# Shaping a minibinder against a Purpureocillium dirigent protein

The target is a dirigent protein from Purpureocillium, or possibly one domain of it: MHLLLCLATVAGALSTRIAGEGVYRQPEAKSALTAKVEIGGAPANATTFDGVTSVIPIRGGVVGGSFFQGNLVANLSSSAERVLPGSNGGKTEVETRWVLEDGKGQRILANMHGMTTYANEALHGFGVARLMTDVDQYSWVSWETFSVEWTGEYYTGTAEFEVFSLASGGRRDGKPIKALLPPPGKAQ

The starting binder has 64 residues: MYQIIVIIPRKNGGEIYIPYAFDDEEEFEKAKKESLEMVKRLEKKYKITVEIRFFDEKGEEIEA

Predicted complex (target, then binder):
Amino acid sequence: MHLLLCLATVAGALSTRIAGEGVYRQPEAKSALTAKVEIGGAPANATTFDGVTSVIPIRGGVVGGSFFQGNLVANLSSSAERVLPGSNGGKTEVETRWVLEDGKGQRILANMHGMTTYANEALHGFGVARLMTDVDQYSWVSWETFSVEWTGEYYTGTAEFEVFSLASGGRRDGKPIKALLPPPGKAQ
Amino acid sequence: MYQIIVIIPRKNGGEIYIPYAFDDEEEFEKAKKESLEMVKRLEKKYKITVEIRFFDEKGEEIEA
């Protein structure tokens, strides 16, 4: 019992990983959509208990990608920004809600959440995107995790966005990610 | 929190609002000077008039 307890303790300690070691290989990010968006106009502001939130008008945009070609529906699309005072700079938390529409009037809703940095007469940000639709040919987007990156310039008022689907690069230890394997009941 | 709001006429009409926020007065005063210089550069480069507004920690508008 003494030796088995010691071995179990050592085995437990040896199986403990050091925090901060990488577990996964770098994910692959595949381009899904790009957008060129016109932003501008006087924002609608609200002061709340947690600061100032601004709703930024979206004047329109063109959206394209391997599976979709269309436009932003301007009167149904907007961005909201919350100013981050602790940043001591031009940083905002962004919530974006867009309606995308193809040439047949078929729609995808895009919700994005992230951070914008305003610097050097330009803006840049990253976020997470959720795409949602009931249109059959696009329905797969509703089950994917997306990232998004954007840049813009102060004077042009035009911003460019790119949405990326994410895929696992796998584990560094070479073990399979079991949830990504085919279901065993289907392999007869 | 302190704020600086820069309002820039867009190339094709309308304007864009650029917010900067600070909870540190020293950073705010430094940024105020830098923002005024940026405004001059933008006005000269694009031959436009840029509006800039300053707000103190209580949210009241103040002069530069």

The site combines target strands with loops around G41, N88 and Y155. The binder meets it with two strands, the turn between them, and a helix. None of these binders has been made or tested; every structure and binding effect is computed.

Each round mutates the working design, the best so far, and is judged against it. Target residues are marked as such; all others are the binder's.

## The first strand

Round 1. What does P9->I, in the first strand, do to binding?

Prediction: It greatly weakens binding. P9 only grazes target Y155, yet with isoleucine the binder finds no reliable placement. Proline's ring restricts the backbone, so it may help shape the turn that follows.

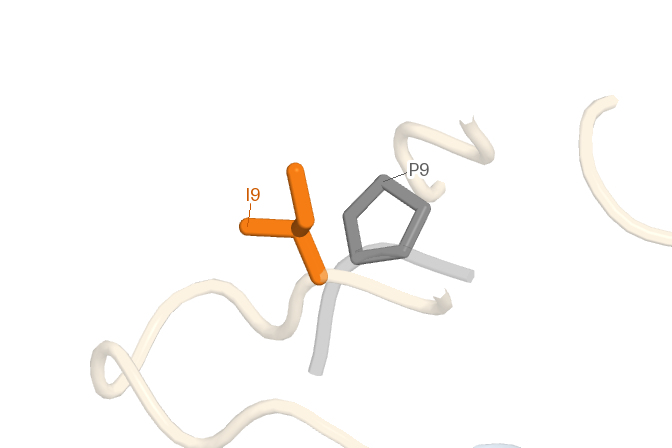
P9->I, with no target residue near enough to draw; close-ups show old side chains in gray, new ones in orange and target residues in blue. Dashes in these pictures mark polar contacts in a single prediction; the description keeps to bonds found in a majority of the models.

Round 2. How does the neighboring mutation R10->Q fare?

Prediction: Affinity increases. R10 forms a salt bridge with target E38 and hydrogen-bonds to the target I39 backbone, but lies near the positive target R59. Neutral Q10 rests against target Y155 and G157 and hydrogen-bonds to the latter's backbone. Relief of repulsion plausibly outweighs the lost bonds, including K11's backbone bond to target Y155. The mutation joins the working design.

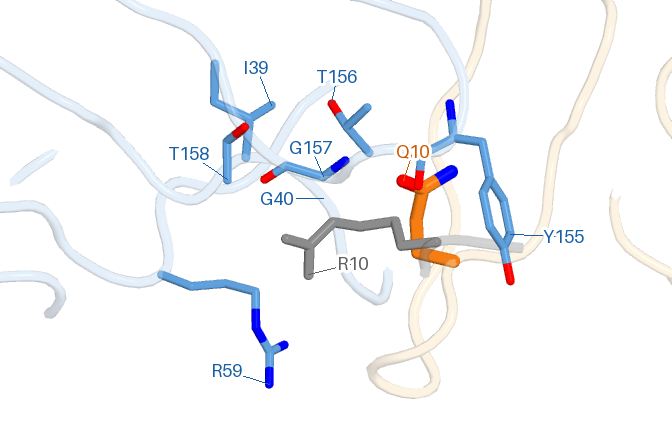
R10->Q among target I39, R59, Y155 and G157.

## The second strand

Round 3. What follows from G14->P, I18->V and Y20->H, all in the second strand?

Prediction: This is a poorer binder. P14 adds contact with target G40 and R59, and V18 still meets target Y118 and Y154. However, H20 lacks tyrosine's hydrogen bond to target Y154, and M38 loses touch with that ring. Thinner packing there may be the cost, though no mutation is isolated.

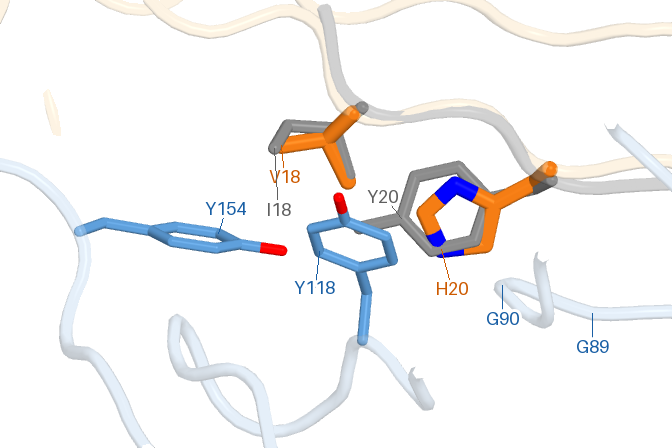
Y20->H and I18->V beside target G89, G90, Y118 and Y154.

Round 4. Suppose we combine E15->T and I16->L in this strand with Y46->H in the helix?

Prediction: The complex is stabilized. The backbone hydrogen bond at position 15 shifts from target G41 to G40. L16 reaches target I39 and Y154, where I16 had no lasting contact, and H46 stays against target Y155. In the turn, K11 regains its backbone bond and N12 bonds to the target I39 backbone. Leucine seems suited to its greasy neighbors, but the credit is shared, and all three mutations carry forward.

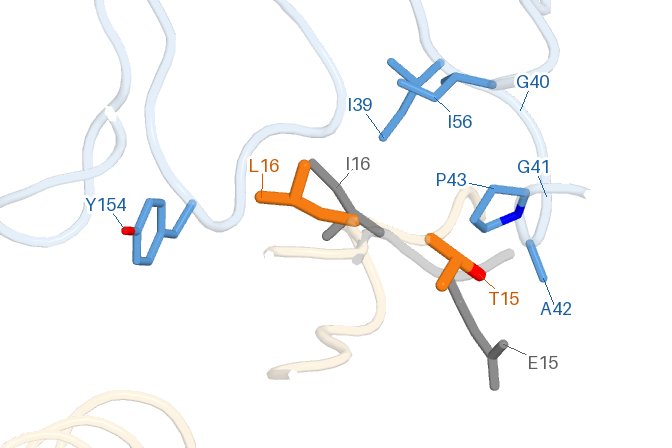
E15->T and I16->L near target I39, G40, G41, A42 and Y154.

Round 5. What about G14->S and Y20->F, with F55->Y in the third strand?

Prediction: Affinity is essentially unchanged, so the working design stays. S14 hydrogen-bonds to the target I39 backbone, while F20 trades the hydrogen bond to target Y154 for contact with target Y118. Neither residue at 55 engages the target. Tyrosine's hydroxyl at 20 appears dispensable, at least in this combination.

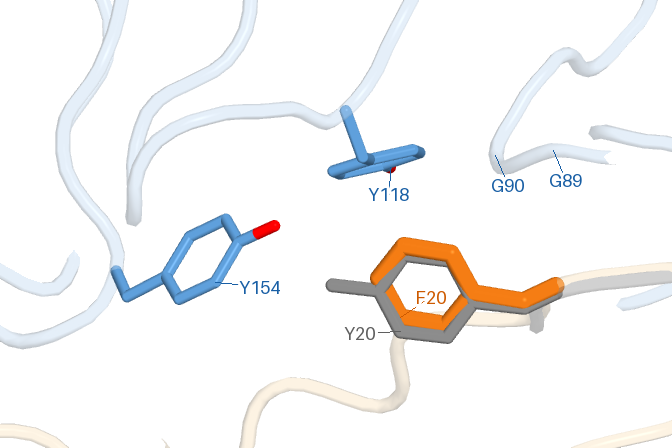
Y20->F beside target G89, G90, Y118 and Y154.

## The helix and its surroundings

Round 6. How does the complex respond to K58->Y, in a loop after the third strand?

Prediction: Binding is about the same, and the mutation is left behind. Neither side chain makes lasting target contact, which probably explains the indifference.

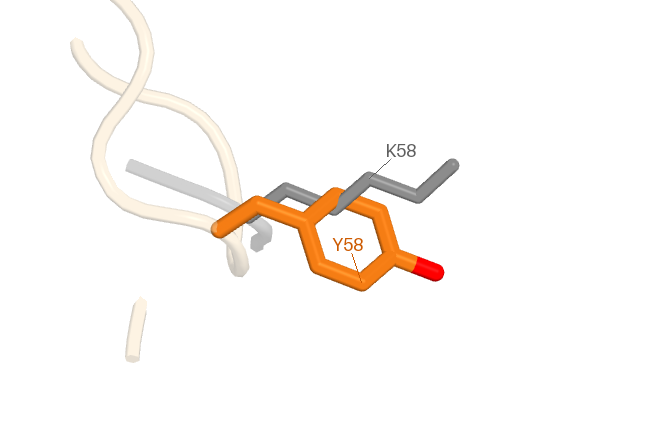
K58->Y, with no target residue near enough to draw.

Round 7. What happens with H46->M in the helix?

Prediction: Binding weakens. Both residues lie against target Y155, but K11 loses contact with target T156. A flat ring may suit the tyrosine better than a flexible chain, though the contacts barely distinguish them.

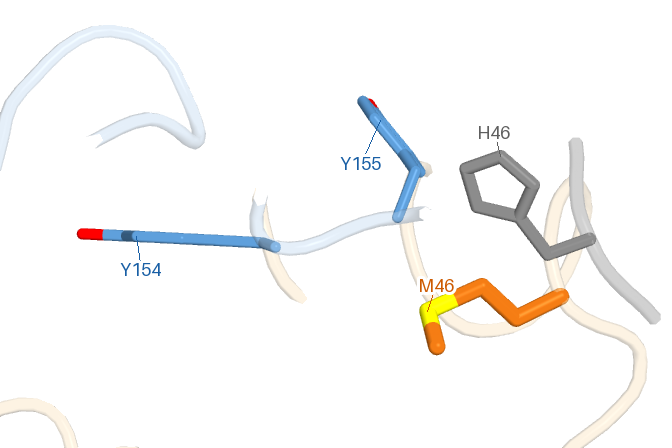
H46->M next to target Y154 and Y155.

Round 8. How do Y17->F and Y20->R in the second strand combine with the helix mutation R41->A?

Prediction: Affinity decreases sharply. F17 extends its contacts from target P43 to N45 and S54. But R20 loses both the contact with target G90 and the bond to target Y154, and alanine cannot keep R41's salt bridge with target E121. Either position could account for the drop.

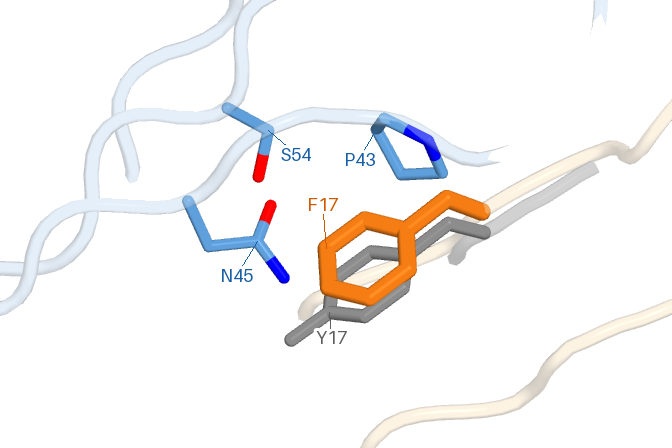
Y17->F near target P43, N45 and S54.

## In and around the turn

Round 9. What is the effect of N12->F in the turn together with L16->E?

Prediction: The pair destabilizes the complex. N12 hydrogen-bonds to the backbones of target I39 and G157, whereas F12 merely brushes target T156. E16 abandons leucine's contacts with target I39 and Y154. Each mutation looks mismatched: a nonpolar ring among backbone polar groups, and a charge at a hydrophobic patch.

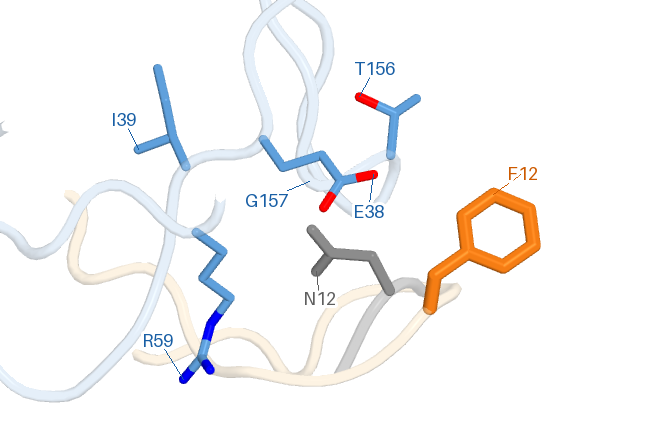
N12->F near target I39, R59, T156 and G157.

Round 10. Where do Q10->N, T15->L and H46->Y leave us?

Prediction: They give a much poorer binder. L15 and Y46 keep their predecessors' contacts. Q10 by now hydrogen-bonds to the backbones of target Y154, T156 and G157, and N10 makes none of these bonds. N12 also exchanges its bonds to target I39 and G157 for one to target T156. Asparagine, one carbon shorter, may lack the reach, although the other mutations could contribute.

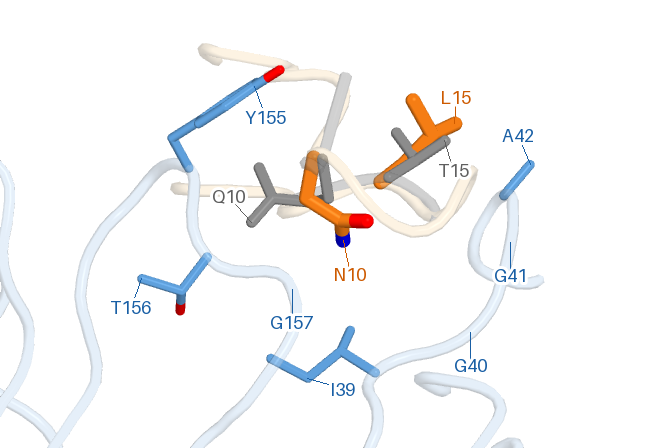
Q10->N and T15->L near target G40, A42, Y155, T156 and G157.

Round 11. And N12->R, paired with D24->P in the loop before the helix?

Prediction: Binding is weakened. R12 keeps a backbone bond to target R59 but loses asparagine's side-chain bonds, and brings positive charge near that arginine. P24 loses the backbone bond to target N88. Both losses are plausible causes.

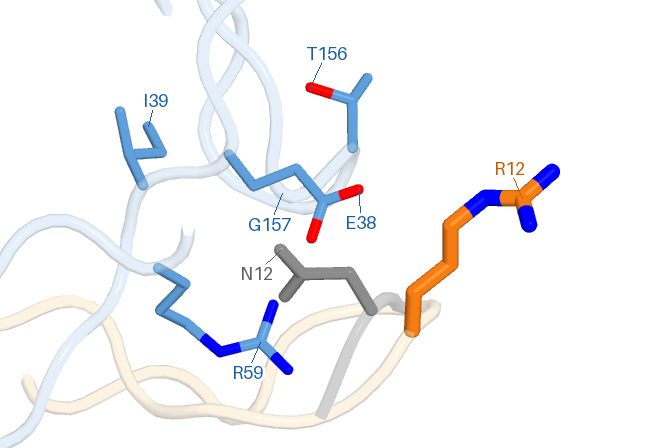
N12->R near target E38, I39, R59 and G157.

Round 12. What does P9->L do?

Prediction: It strongly destabilizes the complex. L9 has no lasting target contact, Q10 loses its bond to target G157, and K11 lets go of target Y155. Together with round 1, this suggests that proline matters by positioning its neighbors.

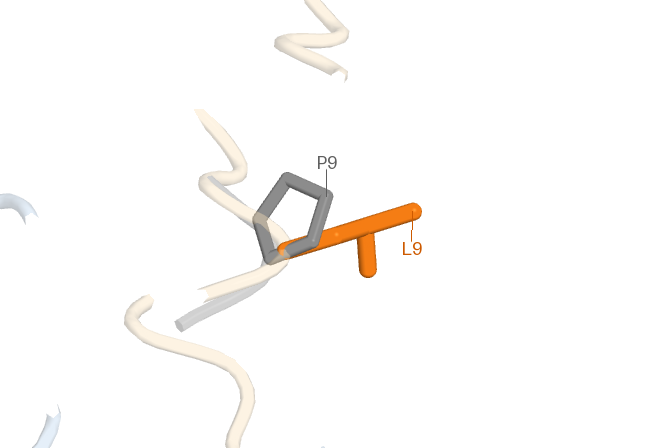
P9->L, with no target residue near enough to draw.

## Along the second strand

Round 13. What comes of F22->Y at this strand's end, together with F55->Y?

Prediction: This is a better binder, and both mutations enter the working design. Y22 lies against target N88 and G89 just as F22 does, and position 55 remains off the interface. The contacts do not explain the gain.

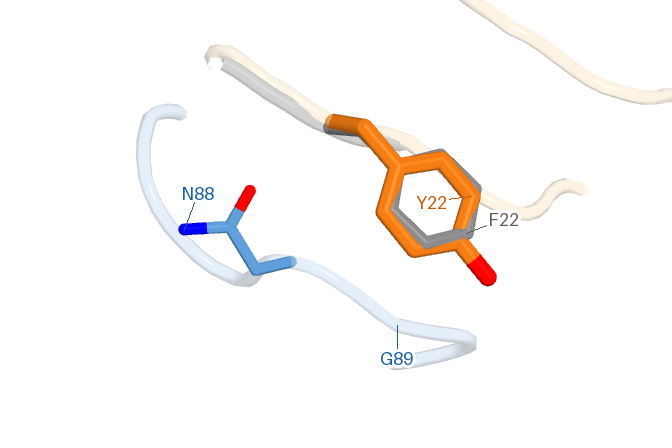
F22->Y beside target N88 and G89.

Round 14. How do G14->S and I18->P fare together?

Prediction: Affinity decreases. S14 settles against target I39 and G40, and P18 keeps isoleucine's partners, target Y118 and Y154. Yet T15 loses its bond to target G40, N12 its bond to target I39, and Q10 switches a bond from target Y154 to Y155. Proline lacks a backbone NH and may distort the strand.

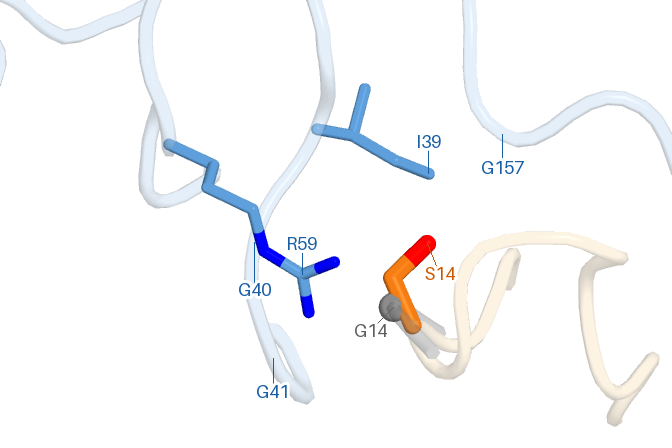
G14->S near target I39, G40, G41 and R59.

Round 15. What if G14->S and I18->P come with K58->Y?

Prediction: The trio weakens binding. S14 hydrogen-bonds to the target I39 backbone, and Y58 stays clear of the target. P18 keeps its partners, but Q10 makes the same switch and T15 leaves target A42. Since G14->S is tolerated in round 5 and K58->Y in round 6, proline is the likeliest cause.

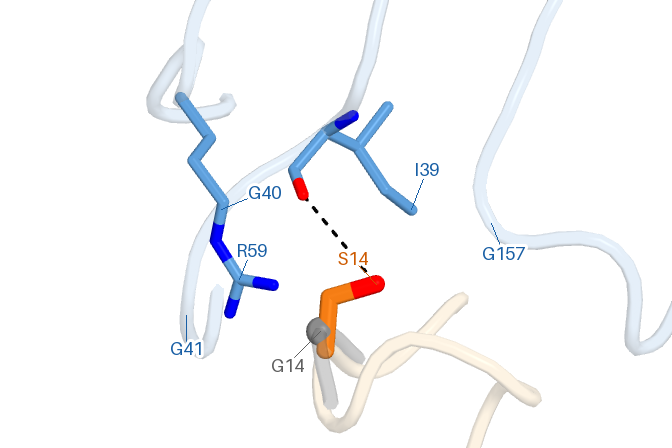
G14->S, from round 15, near target I39, G40 and R59.

Round 16. And G14->S and I18->P with A21->G?

Prediction: The complex is destabilized. G21 preserves alanine's backbone bonds to target N88 and G89, and S14 bonds to target I39, but the losses of round 14 recur. The shared pair may be responsible, leaving glycine's own effect unclear.

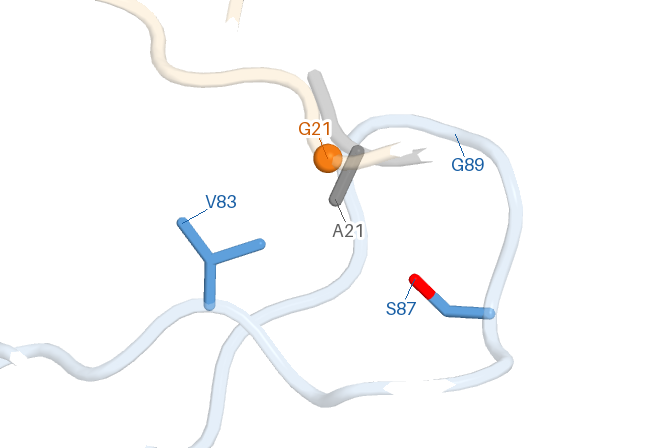
A21->G near target V83, S87 and G89.

## The whole interface

The best design comes from round 13 and carries R10->Q, E15->T, I16->L, F22->Y, Y46->H and F55->Y. It is a far better predicted binder than the start, with a confidently modelled interface.

Its sequence is: MYQIIVIIPQKNGGTLYIPYAYDDEEEFEKAKKESLEMVKRLEKKHKITVEIRFYDEKGEEIEA

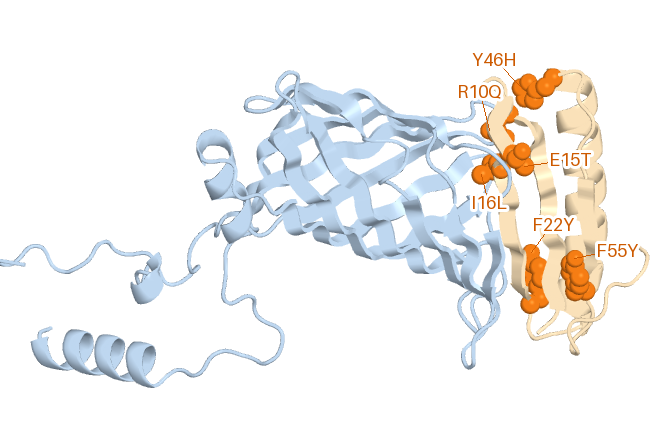
The final complex, with the target pale blue, the binder pale orange and the mutated side chains as orange spheres.

What does this target want? The predictions favor neutral amides, Q10 and N12, that hydrogen-bond to the target backbone around I39 and Y154 to G157, with P9 apparently setting their shape. They favor hydrophobic L16 and I18 against target Y154, a six-membered aromatic ring at 20, and histidine over methionine at 46. The favored design also keeps backbone bonds from T15 to target G40 and from A21 to target N88 and G89, along with R41's salt bridge to target E121. Tyrosines at 22 and 55 are favored as a pair.

The predictions argue most clearly against replacing P9 with a branched hydrophobic residue or placing arginine at 10, near target R59. Less certainly, because these mutations come in groups, they disfavor a shorter amide at 10, bulk at 12, charge at 16 or 20, alanine at 41 and proline at 18.